# Side-chain swaps in a minibinder for a Thermo-DBP-RP2-like protein

The target was a Thermo-DBP-RP2-like C-terminal domain-containing protein from Nitrososphaerota, possibly a single domain of it: MEARNEISTGLVIAGAYADKLRRTLFAQLSPKIKSKEISAAAVARASRDLNMLLYNILVERLAVKKGDVVRIRIGYTLEDGEIKWDYDSLNIEVYRRVGEEEVEKILKETLMKAEEVIERKLRVEEVGKTPIGDLVYSVKLGDAEVGLLQVTSLDDEILVRGALTSPEPVIIEKAKLKLEGRESIEVIEDKLRELSELGRRVGREEAEETLKKLLELVS

The starting design was an 89-residue minibinder: SDEEELVEEGVEVVKYLVEELRYVMFDYDEEDLEETLFGGYVYVALLFGLDVGVDVETMDLDGVDKEEVFEIMDEELPEVKKQVDEYLQ

The two are predicted to dock like this:
């Protein structure tokens, strides 16, 4: 039976990549070392060679940090008591860690508004205008932007379009709201649930893409 | 002789692992070196048929007594230990 000679780290902390590959290789080839089909020195040499090459790629070229995560896979064959790495099969995945300062900052900001976020209290803020003069409002949940609404003024009405990602992702293509003597921002805040219900349900990515496009129009 | 060949192989195993350490852990300290030697000496003990309590299916060293492995090197495999010490100078 042709053996599938492949070694994988699985997902590991990058600082441990070399140890993981070495230990996995010795474990995988332990029966053949015991039977003397291959020497332990040949396995140690192959481990060293591979890990030196990977150090160049991961650290010297890609600037991977010890706290990042990697997964490494490579095939090999055994030929006359030697390990021959199949470098064409080498596969490397790198996952960069979000910085601790950024995580801590967002954590602290979110916790300062925890009740608002938990109770889903949305706020509306004017953030600018489009080139044709329509007002644009941001919908916030805590410090997160969860919607953008473009508003066209009519006599006693406003025409609203845009996208929301909370409570669920929707695109609002055309919604008409009566002002009844109130300011546009007051009506929008009061009617956010109705706007969400009038919207076309979409995937989160589509709603977020619509937010980005509308934001690009704001000045 | 067969014994000389096994000593040579054991020393080579440790040398390759130390070379690996020195290349890929260029901020390493004495504890990292000690851990590398420990792992290498487990492999060497297995070459000589000495039982150090490692599960060869996993090569997981967590259950292996490091001090016992170093004592085995001093008492059972002094020539390997000597050549490794000379190499590390």
């Amino acid at each position: 039976m042709e053996a599938r000679n492949e070694i994988s780290t699985g997902l590991v902390i990058a600082g441990a990549y070399a140890d993981k590959l070495r230990r996995t290789l010795f474990a995988q080839l332990s029966p053949k070392i015991k039977s003397k089909e291959i020497s332990a020195a040949a396995v140690a040499r192959a481990s060293r060679d591979l890990n030196m090459l990977l150090y160049n790629i991961l650290v010297e070229r890609l600037a991977v940090k010890k706290g990042d995560v990697v997964r490494i896979r490579i095939g090999y064959t055994l030929e006359d008591g030697e390990i021959k790495w199949d470098y064409d099969s080498l596969n490397i995945e790198v996952y960069r860690r979000v910085g601790e300062e950024e995580v801590e900052k967002i954590l602290k900001e979110t916790l300062m508004k925890a009740e608002e976020v938990i109770e889903r209290k949305l706020r509306v803020e004017e953030v600018g205008k489009t080139p044709i003069g329509d007002l644009v409002y941001s919908v916030k949940l805590g410090d997160a932007e969860v919607g953008l609404l473009q508003v066209t003024s009519l006599d006693d009405e406003i025409l609203v379009r845009g996208a929301l990602t909370s409570p669920e992702p929707v695109i609002i293509e055309k919604a008409k709201l009566k002002l009844e003597g109130r300011e546009s921002i007051e009506v929008i805040e009061d009617k956010l649930r109705e706007l969400s219900e009038l919207g076309r349900r979409v995937g989160r990515e589509e709603a977020e893409e619509t937010l980005k496009k509308l934001l690009e129009l704001v000045s | 002789s067969d014994e000389e060949e096994l000593v040579e192989e054991g020393v080579e195993v440790v040398k390759y692992l130390v070379e690996e350490l020195r290349y890929v852990m260029f901020d390493y300290d004495e504890e990292d070196l000690e851990e590398t030697l420990f792992g290498g000496y487990v492999y060497v003990a297995l070459l000589f048929g000495l039982d150090v309590g490692v599960d060869v299916e996993t090569m997981d060293l967590d259950g292996v007594d490091k001090e016992e492995v170093f004592e085995i090197m001093d008492e059972e495999l002094p020539e390997v230990k000597k050549q490794v010490d000379e190499y590390l100078q």

The site was mostly helical. One stretch of the target presented R22, R23, F26 and A27, while another ran from the small A40 and A41, past R45 and R48, to N51, M52 and Y55. The binder laid its first helix along the latter stretch, and its second helix and a loop met target F26. All structures here were computed, and each effect on binding was judged from a model's assessment of the interface rather than measured.

## G39->E

Swapping binder G39 for glutamate gave a far better predicted binder. The glycine, in the second helix, had made no steady contact with the target. E39 formed salt bridges with target R22 and R23 and packed against R23, so pairing an acid with these neighbouring positive charges probably drove the gain. Binder M59 also reached R23, although binder E19 and V56 lost contacts. The swap was carried forward.

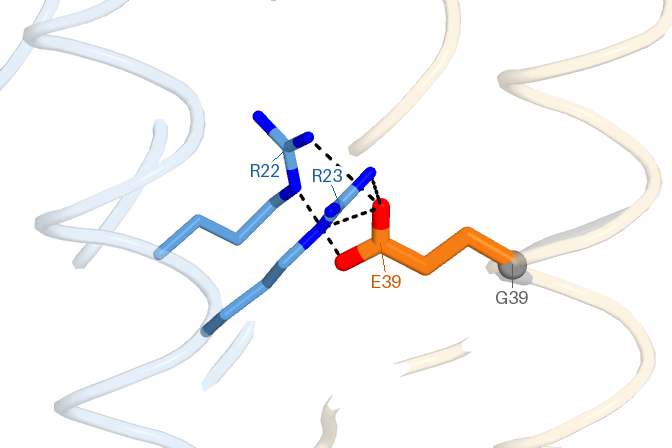
G39->E beside target R22 and R23, with the old residue in gray, the new side chain in orange and target residues in blue. Here and below, any dashes link polar atoms that lie close in one sampled model; the description keeps to bonds found in a majority of the models.

## V24->W

The mutant V24->W was predicted to impair binding severely. Binder V24, in the first helix, had rested against target Y55. With tryptophan there, the binder could not be placed with confidence, leaving no new contacts to interpret. The large ring may simply not have fitted, and valine stayed.

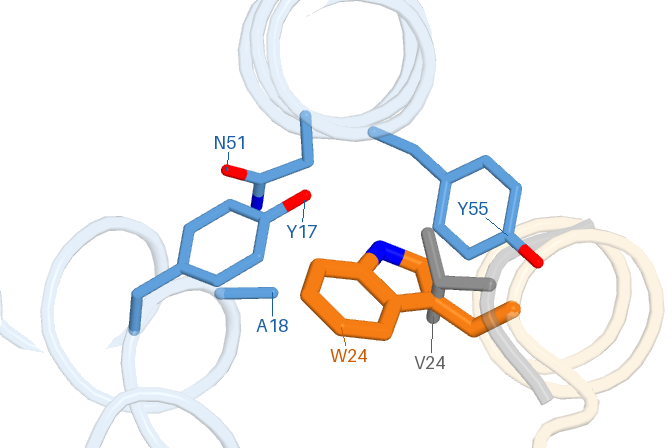
V24->W with target Y17, A18, N51 and Y55.

## L6->W

Predicted affinity was lower with L6->W. Early in the binder's first helix, leucine had only grazed target K36, whereas tryptophan packed against it. Binder L46 also met target I33, and binder L47 made a backbone hydrogen bond to K36. These added contacts did not explain the decline, and the swap was dropped.

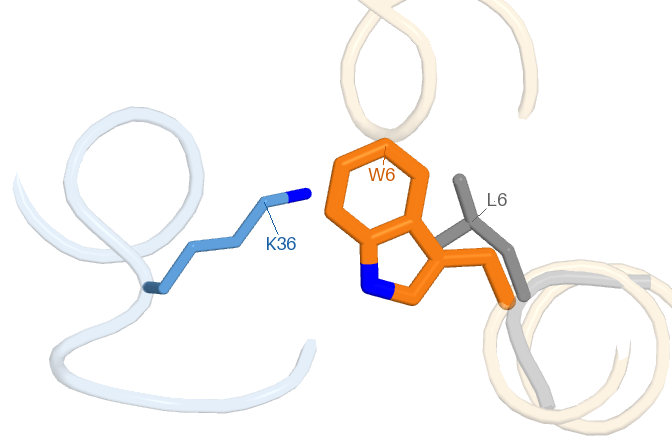
L6->W next to target K36.

## K81->R

K81->R left the modelled interaction about as strong as in the best design so far. This position in the binder's fourth helix had no stable contact with the target as either lysine or arginine, and its charge was conserved. Lysine was retained.

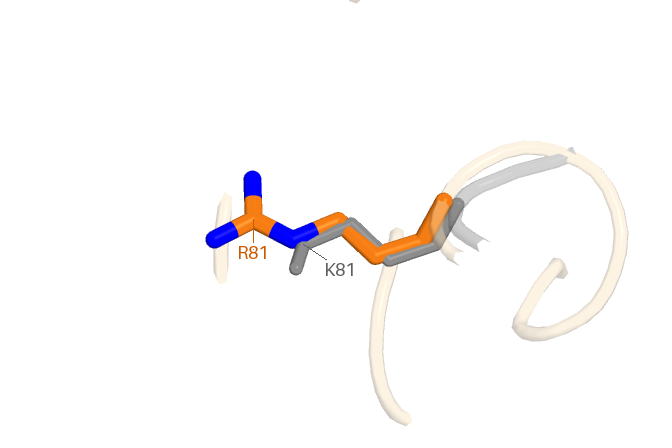
K81->R, with no target residue near enough to be drawn.

## L17->W

With L17->W, the modelled interaction got much weaker. Binder L17, in the first helix, had packed against target R22, and tryptophan touched both R22 and target F26. However, binder Y16 lost its packing on target A41, binder E39 and M59 lost theirs on target R23, and binder E20 came near the like-charged target D19. The bulky ring seemed to unsettle its surroundings, outweighing some new packing elsewhere. Leucine stayed.

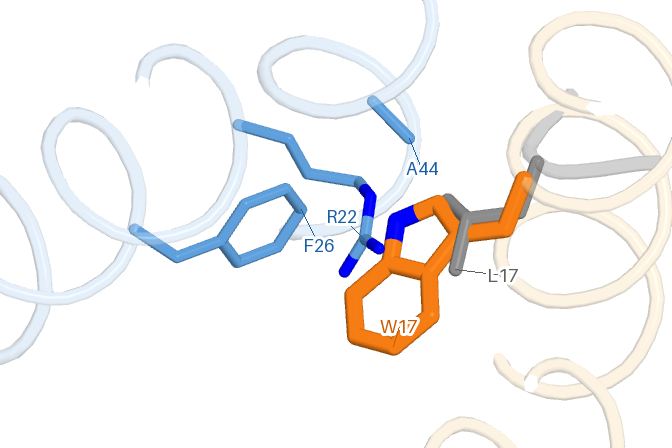
L17->W among target R22, F26 and A44.

## F26->P

Swapping the binder's own F26 for proline was predicted to improve binding. Both residues only brushed target Y55 from a binder loop, so the contacts offered no explanation. Proline restricts the backbone and might have steadied the loop following the first helix. This mutant, carrying G39->E and F26->P, became the best design so far.

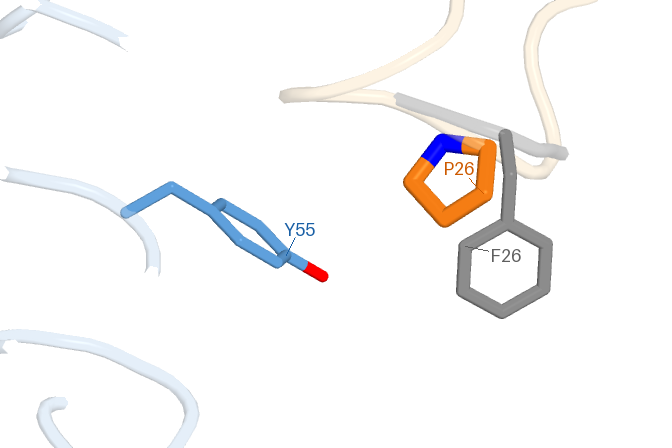
Binder F26->P near target Y55.

## E20->Q

E20->Q made a poorer predicted binder. From the first helix, binder E20 had formed a salt bridge with target R22 and hydrogen bonds to target S47, N51 and the backbone of R48. Glutamine preserved the packing and the bonds to S47 and N51, but lost the backbone bond and offered R22 only a hydrogen bond. Since the two side chains are similar in size, the missing charge was the likely cause. Glutamate was kept.

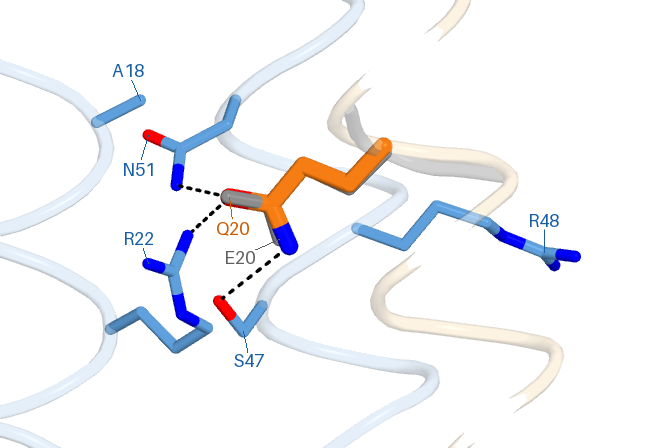
E20->Q surrounded by target A18, R22, S47, R48 and N51.

## E9->L

The modelled interaction weakened with E9->L. Binder E9, in the first helix, had lain against target S39 and hydrogen-bonded to the backbone of target A40 and A41. Leucine packed on A41 but could not make those bonds. Backbone amides at the start of a helix are good partners for a carboxylate, which probably explained the preference. Binder M59 and L61 also lost their packing on target R23, and the swap was set aside.

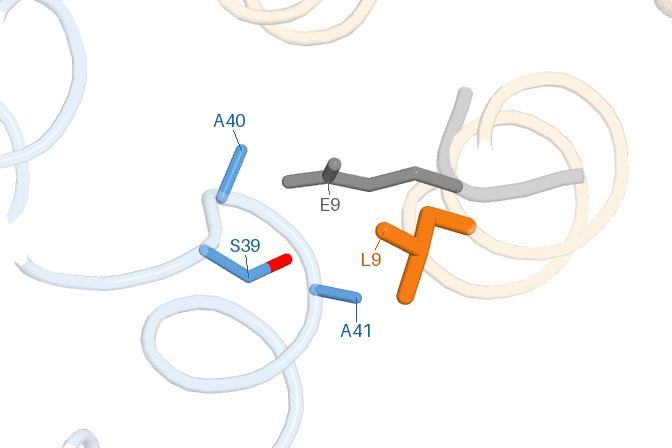
E9->L alongside target S39, A40 and A41.

## Y16->T

Predicted affinity hardly moved with Y16->T. Threonine preserved this first-helix position's packing on target A44, R45 and R48, but gave up tyrosine's contact with target A41 and its hydrogen bond to R45. Binder E12 then packed on A41 and formed a salt bridge with R45, perhaps compensating. The best design so far kept its tyrosine.

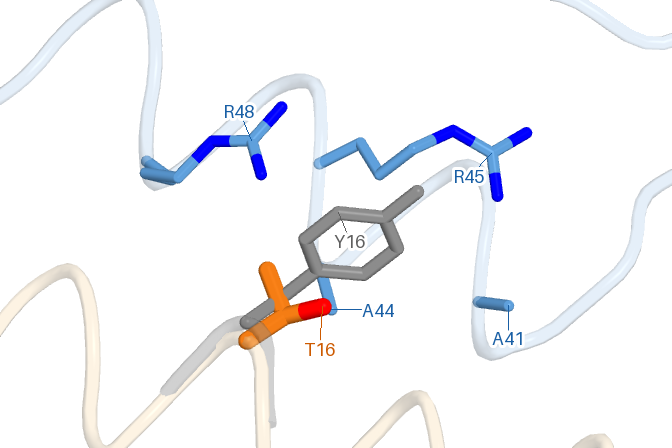
Y16->T facing target A41, A44, R45 and R48.

## E39->D

Shortening the acid with E39->D was predicted to impair binding. Aspartate still formed salt bridges with target R22 and R23, but no longer packed against either, and binder E20 came close to the negative target D19. Charge alone was apparently not enough, and glutamate's extra methylene may have let it lie along the arginines. Binder E39 remained.

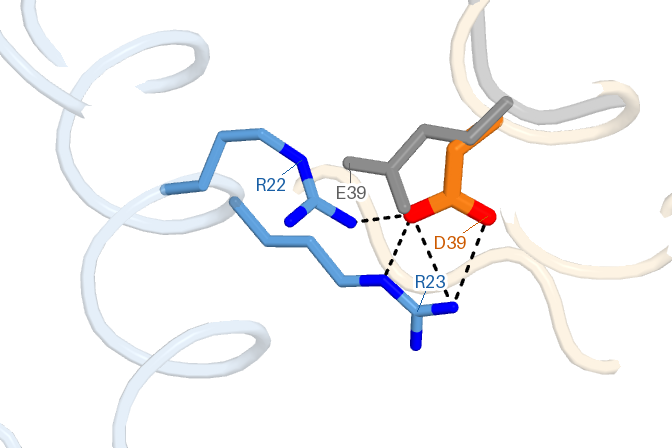
E39->D with target R22 and R23.

## E12->W

The mutant E12->W was about as good a predicted binder as the best design so far. Glutamate and tryptophan alike only skimmed target A41 from the binder's first helix. The position probably had room to spare at the edge of the interface. The swap was not adopted.

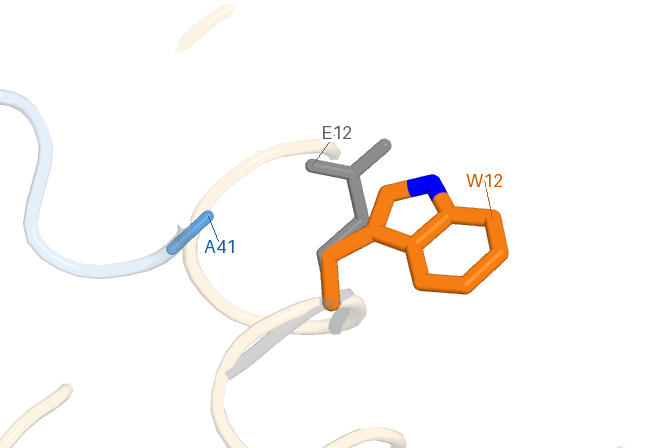
E12->W close to target A41.

## V7->I

V7->I had no appreciable effect on predicted binding. Although it sat in the binder's first helix, neither valine nor the slightly larger isoleucine engaged the target consistently. Valine was left in place.

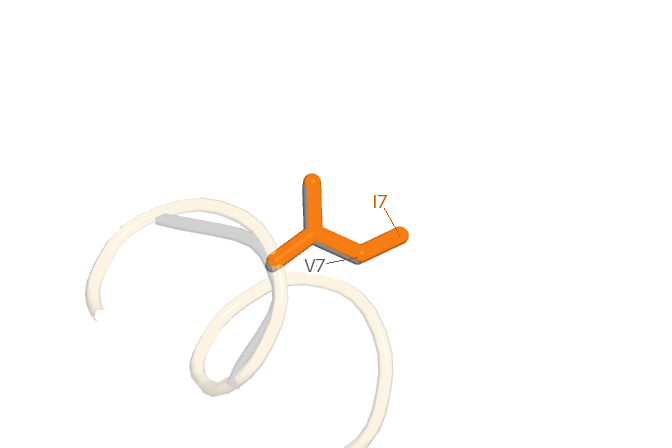
V7->I, with no target residue within drawing distance.

## Y43->S

Y43->S lowered predicted affinity. Binder Y43, in the second helix, had packed against target F26, which serine scarcely reached. Binder L47 gained a contact with target A40, while binder L61 lost one with target R23. Removing the aromatic cover from a hydrophobic target side chain was the likely cost, and tyrosine stayed.

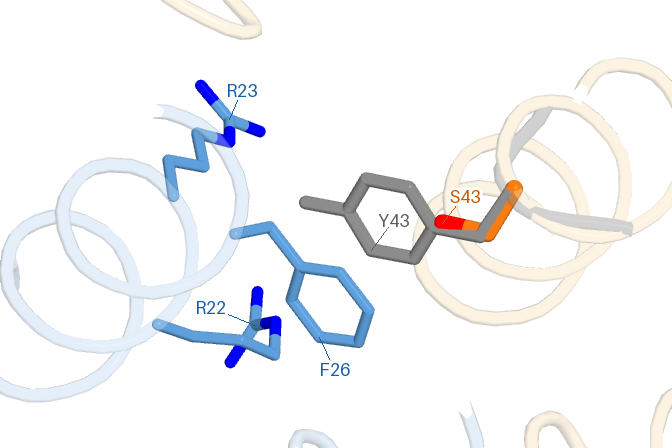
Y43->S near target R22, R23 and F26.

## V24->L

The modelled interaction held roughly steady with V24->L. Binder V24 had packed against target N51 and Y55, and leucine added target M52. Meanwhile, binder E9 and E20 lost hydrogen bonds to the backbone of target A41 and R48, respectively, and binder E39 approached the like-charged target D19. Gains and losses may have cancelled at a position that seemed to accept modest growth, though not tryptophan. Valine was retained.

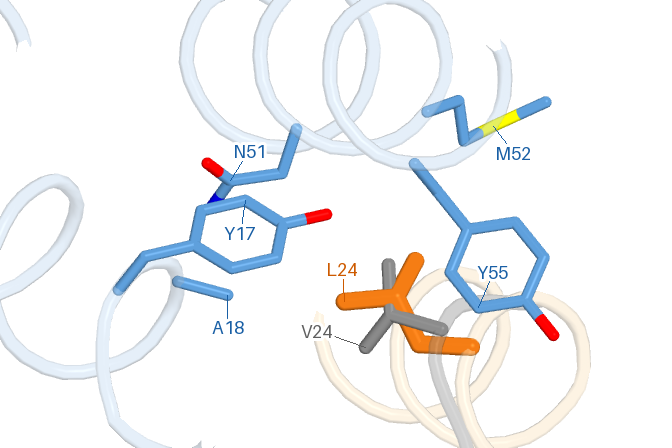
V24->L with target Y17, A18, N51, M52 and Y55.

## E39->T

The E39->T mutant was a poorer predicted binder. Short and uncharged, threonine lost glutamate's salt bridges and packing with target R22 and R23, leaving only a glancing touch on R22. Together with glycine and aspartate, it suggested that this binder position needed both charge and reach. The swap was discarded.

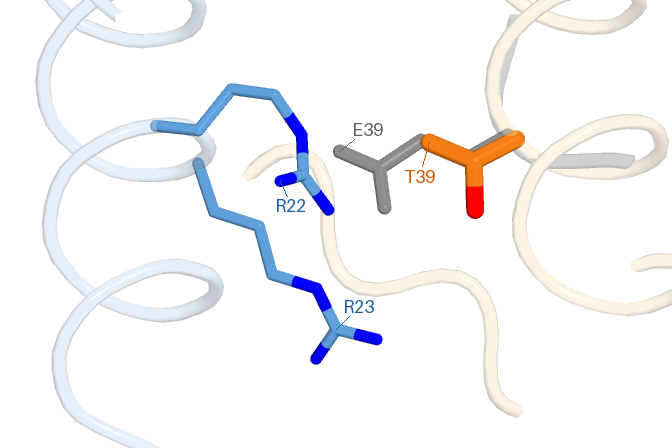
E39->T beside target R22 and R23.

## G39->E with F26->P

The best design overall carried G39->E and F26->P. It was a far better predicted binder than the start, and its interface was modelled with confidence.

Its sequence was: SDEEELVEEGVEVVKYLVEELRYVMPDYDEEDLEETLFEGYVYVALLFGLDVGVDVETMDLDGVDKEEVFEIMDEELPEVKKQVDEYLQ

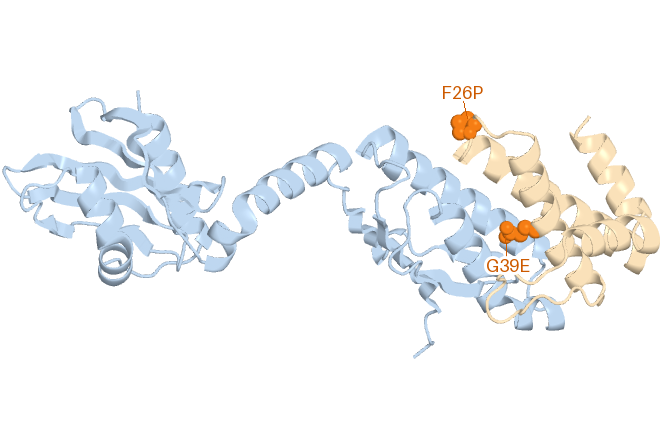
The whole final complex, with the target in pale blue, the binder in pale orange and the changed binder side chains, P26 and E39, as orange spheres.

## What this target wanted from a binder

The predictions favored glutamate at three binder positions. E39 paired with target R22 and R23 and was long enough to pack against them. E20 combined a salt bridge to R22 with hydrogen bonds around target S47 and N51, and E9 bonded to the backbone of target A40 and A41. Every replacement tried at these positions lowered predicted affinity.

Around those acids, the predictions favored a large side chain such as binder Y43 against target F26, and moderate aliphatic ones along the first helix: leucine at binder position 17, and valine or leucine at 24. Binder Y16, Y23 and M59 added packing, although threonine served about as well at 16 and the other two were never varied. Proline was preferred to phenylalanine at binder position 26, for reasons the contacts did not reveal.

The changes to avoid were neutralising the key acids, shortening binder E39, trimming binder Y43 to serine, and placing tryptophan at binder positions 6, 17 or 24. A larger side chain could touch more of this target and still give a weaker modelled interaction.